Mutational analysis of a nanobody designed against YoeB

The target is the putative mRNA interferase YoeB from Spirosoma, possibly a single domain of it: MRTTRIQPEALEHLSEWATYEPKLLKRIFRILEECCRTPFEGIGKPEALKGDKRGLWSRRITDEHRIVYDVTDSEIIVHALKGHYED

The starting binder is a nanobody of 125 residues: QVQLVESGGGSVQAGGSLRLSCAASGYSLRNYVIGWFRQAPGKEREGVAALLAAIDAAYYADSVKGRFTVSLDNAKNTVYLQMNSLKPEDTALYYCAAVPAEYLNLLNSGGYAYWGQGTQVTVSA

Here is the predicted structure of the unmutated complex.
Amino acid sequence: MRTTRIQPEALEHLSEWATYEPKLLKRIFRILEECCRTPFEGIGKPEALKGDKRGLWSRRITDEHRIVYDVTDSEIIVHALKGHYED
Amino acid sequence: QVQLVESGGGSVQAGGSLRLSCAASGYSLRNYVIGWFRQAPGKEREGVAALLAAIDAAYYADSVKGRFTVSLDNAKNTVYLQMNSLKPEDTALYYCAAVPAEYLNLLNSGGYAYWGQGTQVTVSA
């Protein structure tokens, strides 16, 4: 089971959600817990990213917002919890 | 270094309530994720609740959701676990644990760096 590491920008996004839309925090936390067990399957339509973000993954928080993360042998590294990638 | 001391354990009848405390010394818990874990005899340790203290955001195991509440008293540098509607299956040794916030490991015990000694909770039928 992998551990989680959250990058400074993503931690700022969590703080913003706590202020402006705290209901999303429960969904974000559930997705992060699941990522540690099943990094490539589950809630939020996990999708491998392409182009400049190749090697990273995303899961949907809402229609507008994604969790963007990297998967190593031991860690889930969270890069963003706000916004979404462009195709 | 964060040093953690749990207290507030004891024996109660099913349906009762207890409040556990986790007092920290050394560093402010505000920069930490604080987790509560429990271990019953013959079972693996399991995560119960976690608090990302800086933003007062909590996450709970499904088995305790709606019954347990985690909170922080910044002035006392103490995290509480309020346990309501207790059941015999909640009987366990309860630990608090902490990790710096950038290692956001909610219910995964393997992600926590600092641990208390534990406080016993016993719920009789």
């Amino acid at each position: 089971m992998r551990t989680t590491r959250i990058q400074p920008e993503a931690l700022e996004h969590l703080s913003e959600w706590a202020t402006y839309e705290p209901k999303l925090l429960k969904r974000i936390f559930r997705i992060l817990e699941e990522c540690c067990r099943t990094p490539f399957e589950g809630i939020g339509k996990p999708e491998a990213l392409k182009g400049d973000k190749r090697g990273l993954w995303s899961r949907r928080i809402t229609d507008e917002h994604r969790i963007v993360y990297d998967v190593t042998d031991s860690e889930i590294i969270v890069h963003a919890l706000k916004g979404h990638y462009e195709d | 270094q964060v040093q953690l001391v749990e207290s507030g354990g004891g024996s109660v009848q099913a349906g009762g309530s207890l409040r556990l405390s986790c007092a920290a010394s050394g560093y402010s818990l505000r920069n930490y994720v604080i987790g509560w874990f429990r271990q019953a005899p013959g079972k693996e340790r399991e995560g119960v609740a976690a608090l990302l203290a800086a933003i007062d955001a909590a996450y709970y195991a499904d088995s305790v959701k709606g019954r347990f509440t985690v909170s922080l008293d910044n002035a006392k540098n103490t995290v509480y676990l309020q346990m309501n509607s207790l059941k015999p299956e909640d009987t366990a040794l309860y630990y608090c644990a902490a990790v710096p916030a950038e290692y956001l490991n909610l219910l995964n015990s393997g992600g926590y760096a600092y641990w208390g000694q534990g406080t016993q909770v016993t719920v009789s039928a």

Numbering is sequential along each chain and follows no antibody scheme. The site comprises the target's N-terminal segment, from Met1 through the strand ending in Ile6, and a helical surface bearing Leu14, Phe29 and Glu33. The binder's CDR3 loop runs along the strand and reaches the helices, which CDR2 also contacts. All structures and changes in binding described here are computed, and none has been measured. Each mutant is compared with the reference, the best design up to that point, which is initially the starting nanobody.

The first mutation is Leu106 to Phe, at a CDR3 position that rests against target Phe29. It is predicted to destabilize the complex. The ring reaches target Leu32 and Glu33 as well, but binder Asn105 stops packing on target Thr4, and binder Asn108 loses its hydrogen bond to the backbone of target Arg2. The extra bulk probably displaces the loop from the strand.

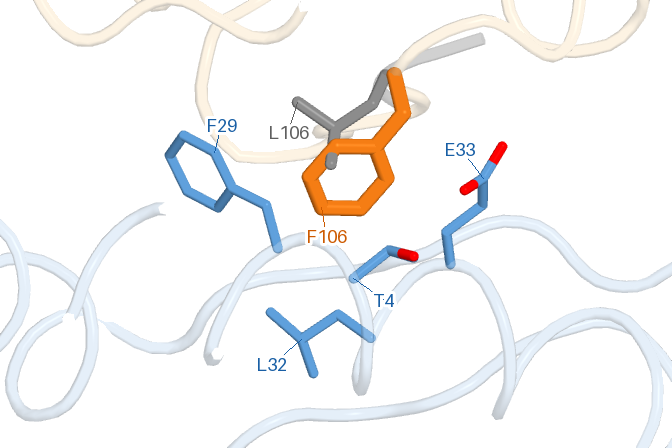
Leu106 to Phe near target Thr4, Phe29, Leu32 and Glu33, with the old side chain gray, the new one orange and target residues blue, as in all close-ups. In every panel, a dashed line is a polar contact in that particular model; the text goes by what most predictions agree on, which may be fewer bonds.

The next mutant pairs Leu106 to Glu with Leu107 to Trp. These leucines touch target Phe29 and Glu33, respectively. The pair is predicted to destabilize the complex severely, and no reliable binding geometry emerges. A carboxylate between an aromatic ring and another acid is plausibly costly, though its effect cannot be separated from that of the large tryptophan.

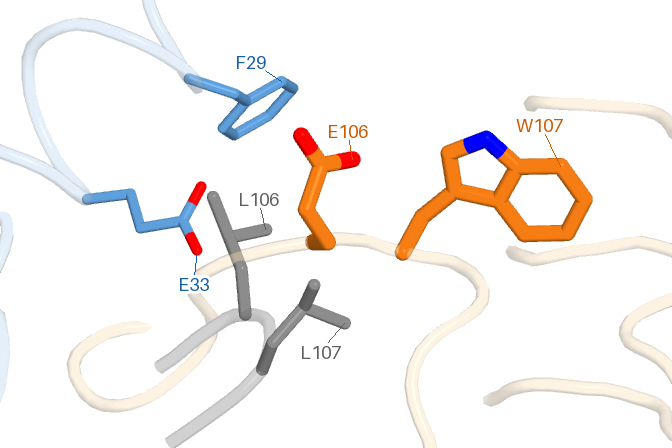
Leu106 to Glu and Leu107 to Trp, with target Phe29 and Glu33.

Leu104 to Phe enlarges a CDR3 side chain that lies against target Ile6. The prediction is a less stable complex. Phenylalanine keeps that contact, adds target Leu14, Phe29 and Leu32, and forms a backbone hydrogen bond to target Thr4. These gains do not explain the result, although the ring may fit awkwardly between strand and helices.

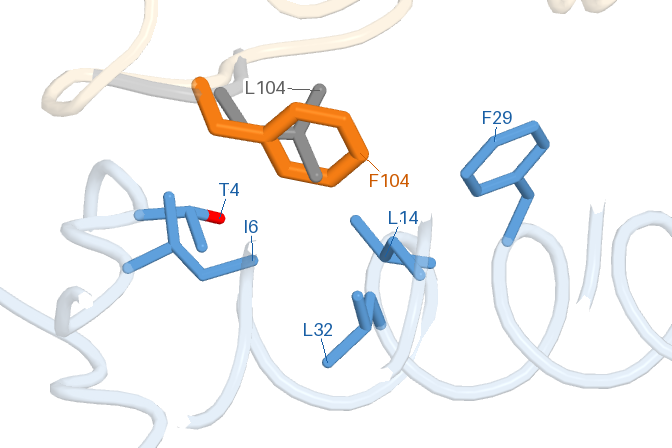
Leu104 to Phe among target Thr4, Ile6, Leu14, Phe29 and Leu32.

Ser109 to Glu places a charge on a CDR3 residue with no persistent target contact. Predicted stability is essentially unchanged, and the mutation is not kept. The glutamate also stays clear of the target, which probably explains the indifference, while binder Leu52 picks up a contact with target Leu14.

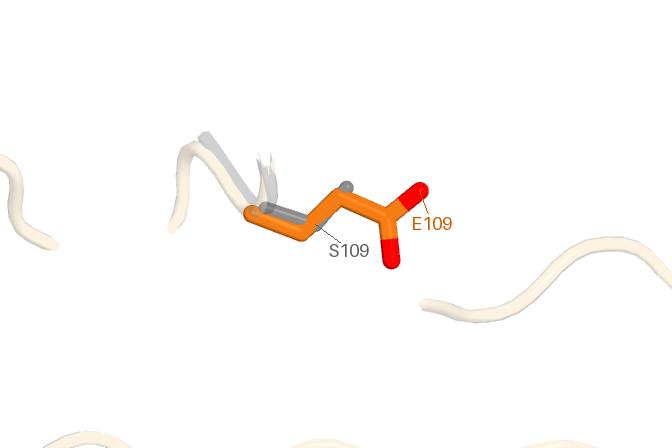
Ser109 to Glu, with no target residue near enough to be drawn.

Ala57 to Met, in CDR2, is combined with Asn105 to Leu, in CDR3. The alanine touches target Phe29, while the asparagine lies against target Thr3 and Thr4 and hydrogen bonds to the latter's backbone. Together the mutations are predicted to destabilize the complex greatly. The binder cannot be placed with confidence, and crowding at either position could be responsible.

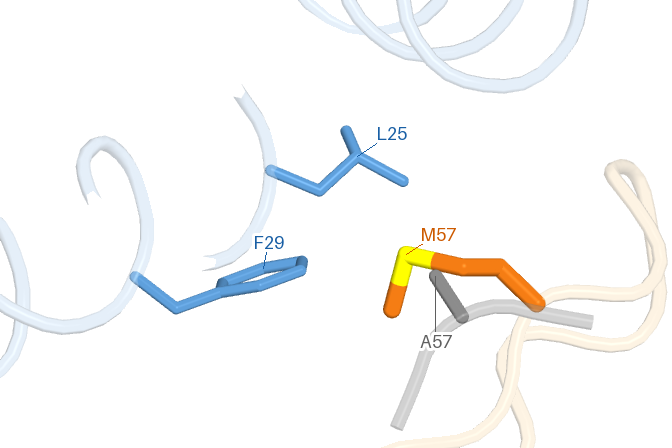
Ala57 to Met beside target Leu25 and Phe29.

Another double mutant carries Tyr59 to Phe and Gly110 to Phe. The CDR2 tyrosine spans target Phe29, Arg30 and Glu33, whereas the CDR3 glycine only grazes target Thr3. Destabilization is predicted. Binder Phe59 retains only target Phe29, and binder Phe110 settles on target Thr3. Binder Leu104 gains contacts with target Thr4 and Phe29, but binder Ala57 leaves that ring and binder Asn105 loses both target Thr3 and its hydrogen bond. The interface appears to shift, and neither mutation can be singled out as the cause.

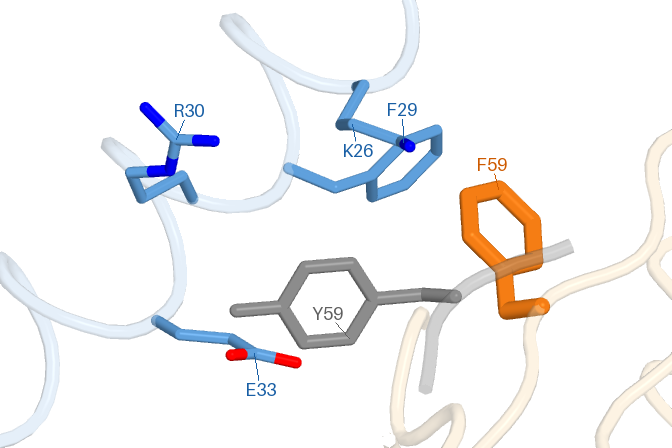
Tyr59 to Phe, with target Lys26, Phe29, Arg30 and Glu33.

Asn105 to Tyr, made alone, replaces the amide that lies against target Thr3 and Thr4 with an aromatic ring. This is predicted to destabilize the complex, and the model finds no dependable arrangement of the two chains. There may be too little room beside the strand for so large a residue.

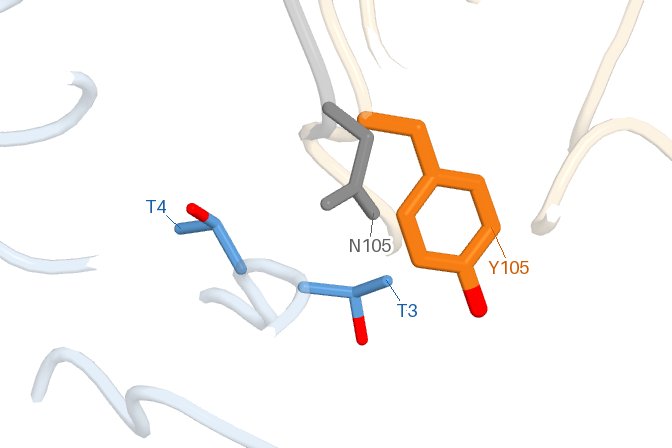
Asn105 to Tyr beside target Thr3 and Thr4.

Asn105 to Gly removes the same side chain, with its contacts to target Thr3 and Thr4. The mutation is predicted to stabilize the complex, and the mutant becomes the reference. Glycine itself only brushes target Thr4, but binder Tyr103 now forms a backbone hydrogen bond to that residue and binder Leu104 packs against it. In CDR2, contact with target Phe29 passes from Ala57 to Leu52. A small, flexible residue seems to let the loop settle along the strand, consistent with the results for tyrosine and the leucine-containing pair.

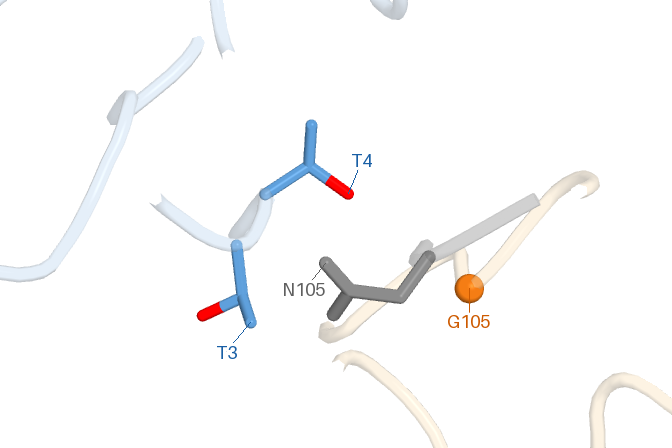
Asn105 to Gly beside target Thr3 and Thr4.

With Gly105 in place, Gly110 to Arg adds a long, basic side chain where the binder scarcely meets target Thr3. A more stable complex is predicted, so the reference now carries both Gly105 and Arg110. The arginine makes only glancing contact with target Met1 and Thr3, too little to account for the gain.

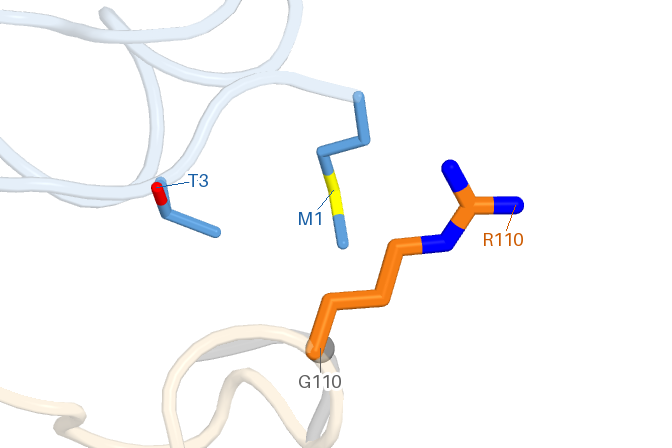
Gly110 to Arg near target Met1 and Thr3.

Leu106 to Phe is tested again in this background, where the leucine touches both target Phe29 and Glu33. Here it is predicted to destabilize the complex strongly. The ring lies against target Thr4, Phe29 and Leu32 and gives up Glu33. Binder Leu52 moves from target Phe29 to Leu14, and binder Ala57 returns to the vacated ring. As before, the added bulk appears to disturb neighbouring contacts.

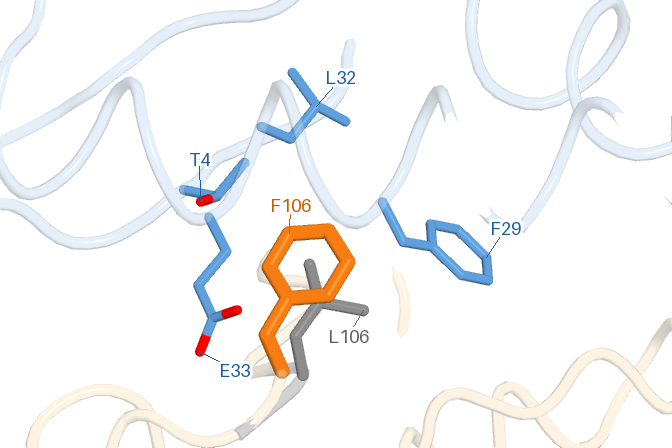
Leu106 to Phe among target Thr4, Phe29, Leu32 and Glu33.

Gly111 to Arg alters the next CDR3 glycine, which has only marginal contact with target Thr3. A large loss of stability is predicted. The arginine skims target Arg2, Thr4, Glu33 and Cys36 without packing firmly. Although binder Glu102 gains packing on target Ile6, binder Tyr103 loses its hydrogen bond to target Thr4, and binder Leu106 leaves target Glu33. The loop may need a glycine here to hold its shape.

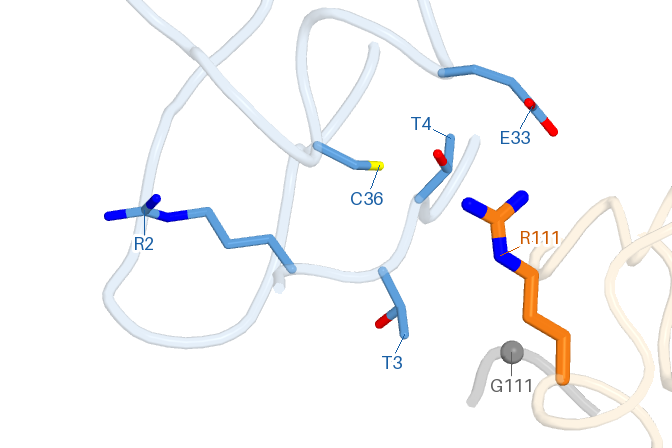
Gly111 to Arg, with target Arg2, Thr3, Thr4, Glu33 and Cys36.

Gly105 to Pro constrains the backbone where it lightly touches target Thr4. This is predicted to destabilize the complex substantially. Proline makes equally little contact, but the backbone hydrogen bond to target Thr4 shifts from binder Tyr103 to Leu104, and binder Leu106 loses target Glu33. The benefit of glycine may therefore lie in its conformational freedom as well as its size.

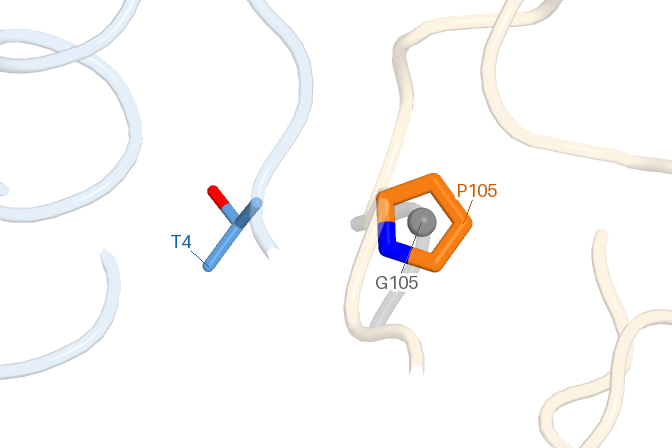
Gly105 to Pro beside target Thr4.

Tyr59 to Asn shortens a side chain that, in the current reference, packs against target Phe29 and Glu33 and hydrogen bonds to the glutamate. Little change in stability is predicted, and the tyrosine stays. Asparagine touches only target Phe29, which binder Leu52 leaves. New contacts, from binder Lys65 to target Lys26 and from binder Leu106 to target Leu32, may compensate, or the lost hydrogen bond may simply be worth little.

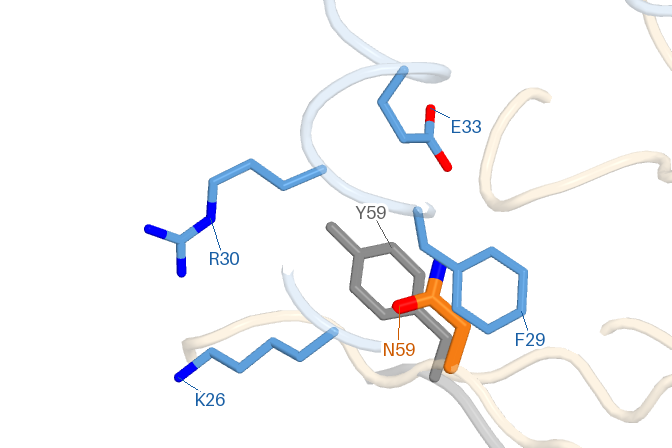
Tyr59 to Asn, with target Lys26, Phe29, Arg30 and Glu33.

Leu104 to Ile changes only the branching of a side chain now resting on target Thr4 and Ile6. The isomer is predicted to destabilize the complex. It keeps target Ile6 but loses Thr4. Taken with the phenylalanine mutant, this suggests that the position depends on shape as well as hydrophobicity.

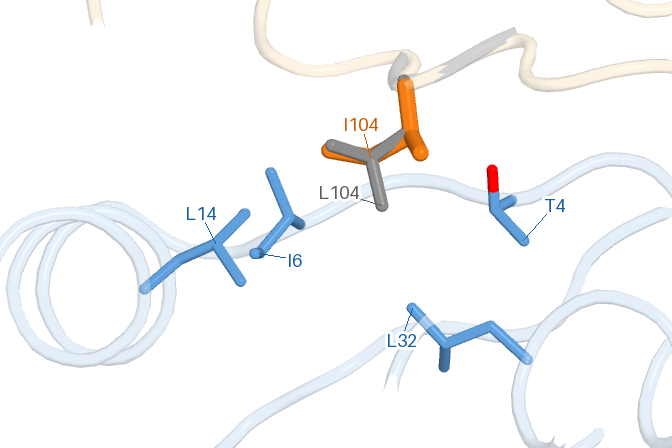
Leu104 to Ile among target Thr4, Ile6, Leu14 and Leu32.

Tyr59 to Gln offers a longer amide in place of the ring that contacts target Phe29 and Glu33. The complex is predicted to be about as stable as the reference, which is retained. Glutamine preserves the contact with target Phe29 and the hydrogen bond to Glu33. Since asparagine does as well without that bond, neither it nor the aromatic ring seems essential.

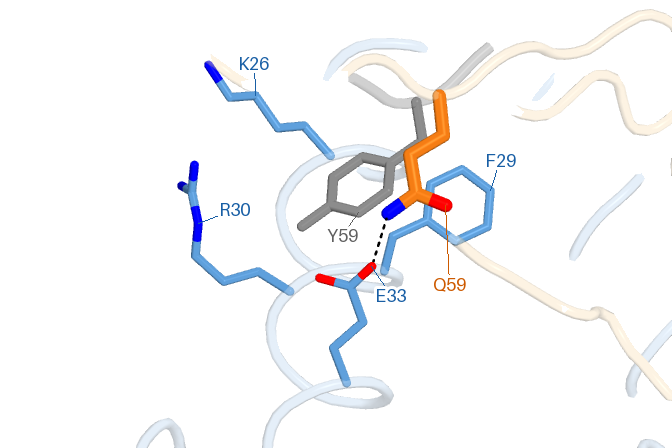
Tyr59 to Gln, with target Lys26, Phe29, Arg30 and Glu33.

Leu52 to Lys introduces a positive charge at a CDR2 position lying against target Phe29. Severe destabilization is predicted, and the mutant has no well-defined binding mode. A likely reason is the cost of removing water from a charged amine on the nonpolar surface around target Leu14 and Phe29.

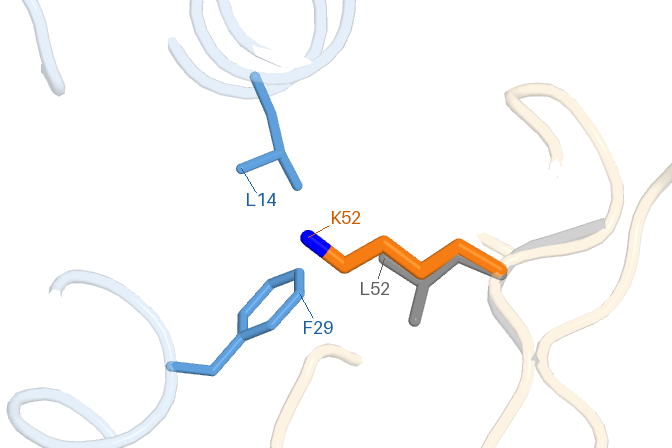
Leu52 to Lys near target Leu14 and Phe29, with the mutant superimposed on the pose of the reference.

Leu104 to Phe and Leu106 to Phe are then made together. The first leucine contacts target Thr4 and Ile6, the second target Phe29 and Glu33. This mutant is predicted to destabilize the complex heavily. Binder Phe104 makes backbone hydrogen bonding contact with target Thr4 but trades Ile6 for Phe29, while binder Phe106 spreads over target Thr4, Phe29, Leu32 and Glu33. In CDR2, Leu52 and Tyr59 lose target Phe29, although Ala57 regains it and Ile55 reaches target Leu25. Each mutation is unfavorable alone, and together the rings probably crowd CDR2.

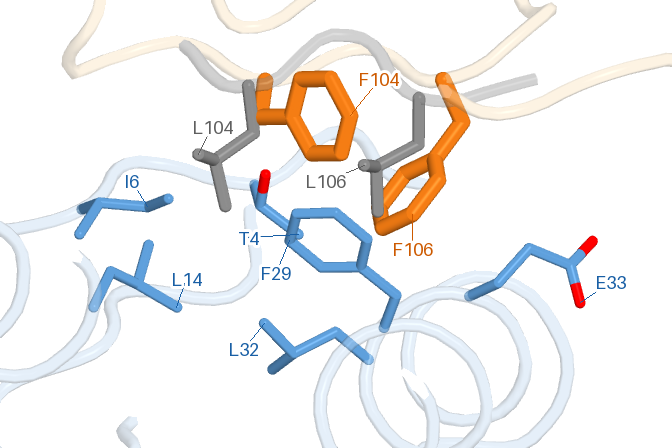
Leu104 to Phe and Leu106 to Phe among target Thr4, Ile6, Leu14, Phe29, Leu32 and Glu33.

Arg30 to Ser, in the binder's CDR1, is paired with Ala101 to Ile, in CDR3. The arginine has no lasting contact with the target, and the alanine just reaches target Ile6. The pair is predicted to stabilize the complex and is carried forward. The serine remains away from the interface, while the isoleucine packs against target Leu11. This added hydrophobic contact is a plausible source of the gain, but neither mutation is tested alone.

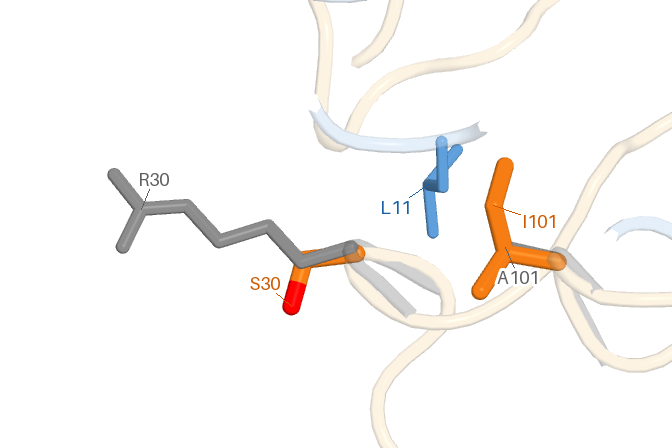
Ala101 to Ile and Arg30 to Ser in the binder, with target Leu11.

That mutant is the best design overall. It carries Arg30 to Ser, Ala101 to Ile, Asn105 to Gly and Gly110 to Arg, and is predicted to form a far more stable complex than the starting nanobody, with a confidently modelled interface.

Its sequence is: QVQLVESGGGSVQAGGSLRLSCAASGYSLSNYVIGWFRQAPGKEREGVAALLAAIDAAYYADSVKGRFTVSLDNAKNTVYLQMNSLKPEDTALYYCAAVPIEYLGLLNSRGYAYWGQGTQVTVSA

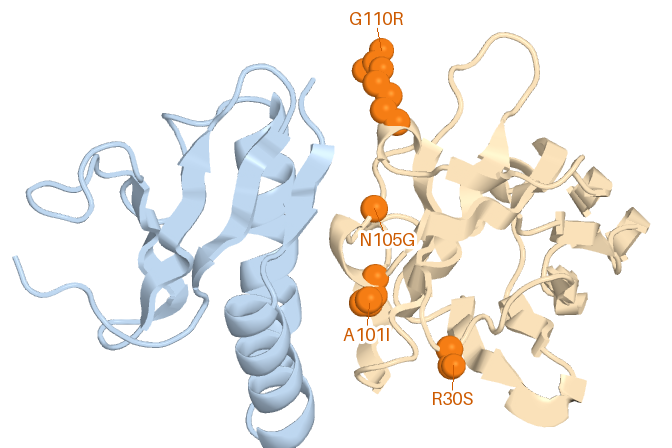
The whole final complex, with the target pale blue, the binder pale orange and side chains that differ from the start as orange spheres.

For this target, the predictions favor a CDR3 that follows the N-terminal strand closely, with binder Glu102, Tyr103 and Asn108 hydrogen bonding to target Ile6, Thr4 and Arg2, respectively, in each case through backbone atoms of one or both partners. Glycine is preferred at binder positions 105 and 111, and arginine at 110, the last for reasons the contacts leave unclear. The nonpolar surface calls for aliphatic side chains of moderate size: binder Leu104 on target Thr4 and Ile6, binder Leu52 and Leu106 on target Phe29, and probably binder Ile101 on target Leu11. Binder Ile55 on target Leu14 and Ser15, and a salt bridge from binder Asp62 to target Arg30, also feature in the model but are untested. Binder position 59 accepts tyrosine or an amide, and position 109 tolerates glutamate. The predictions argue against phenylalanine at binder positions 104 and 106, isoleucine at 104, bulk or rigidity at 105, arginine at 111 and charge against target Phe29, even where a larger residue would touch more of the target.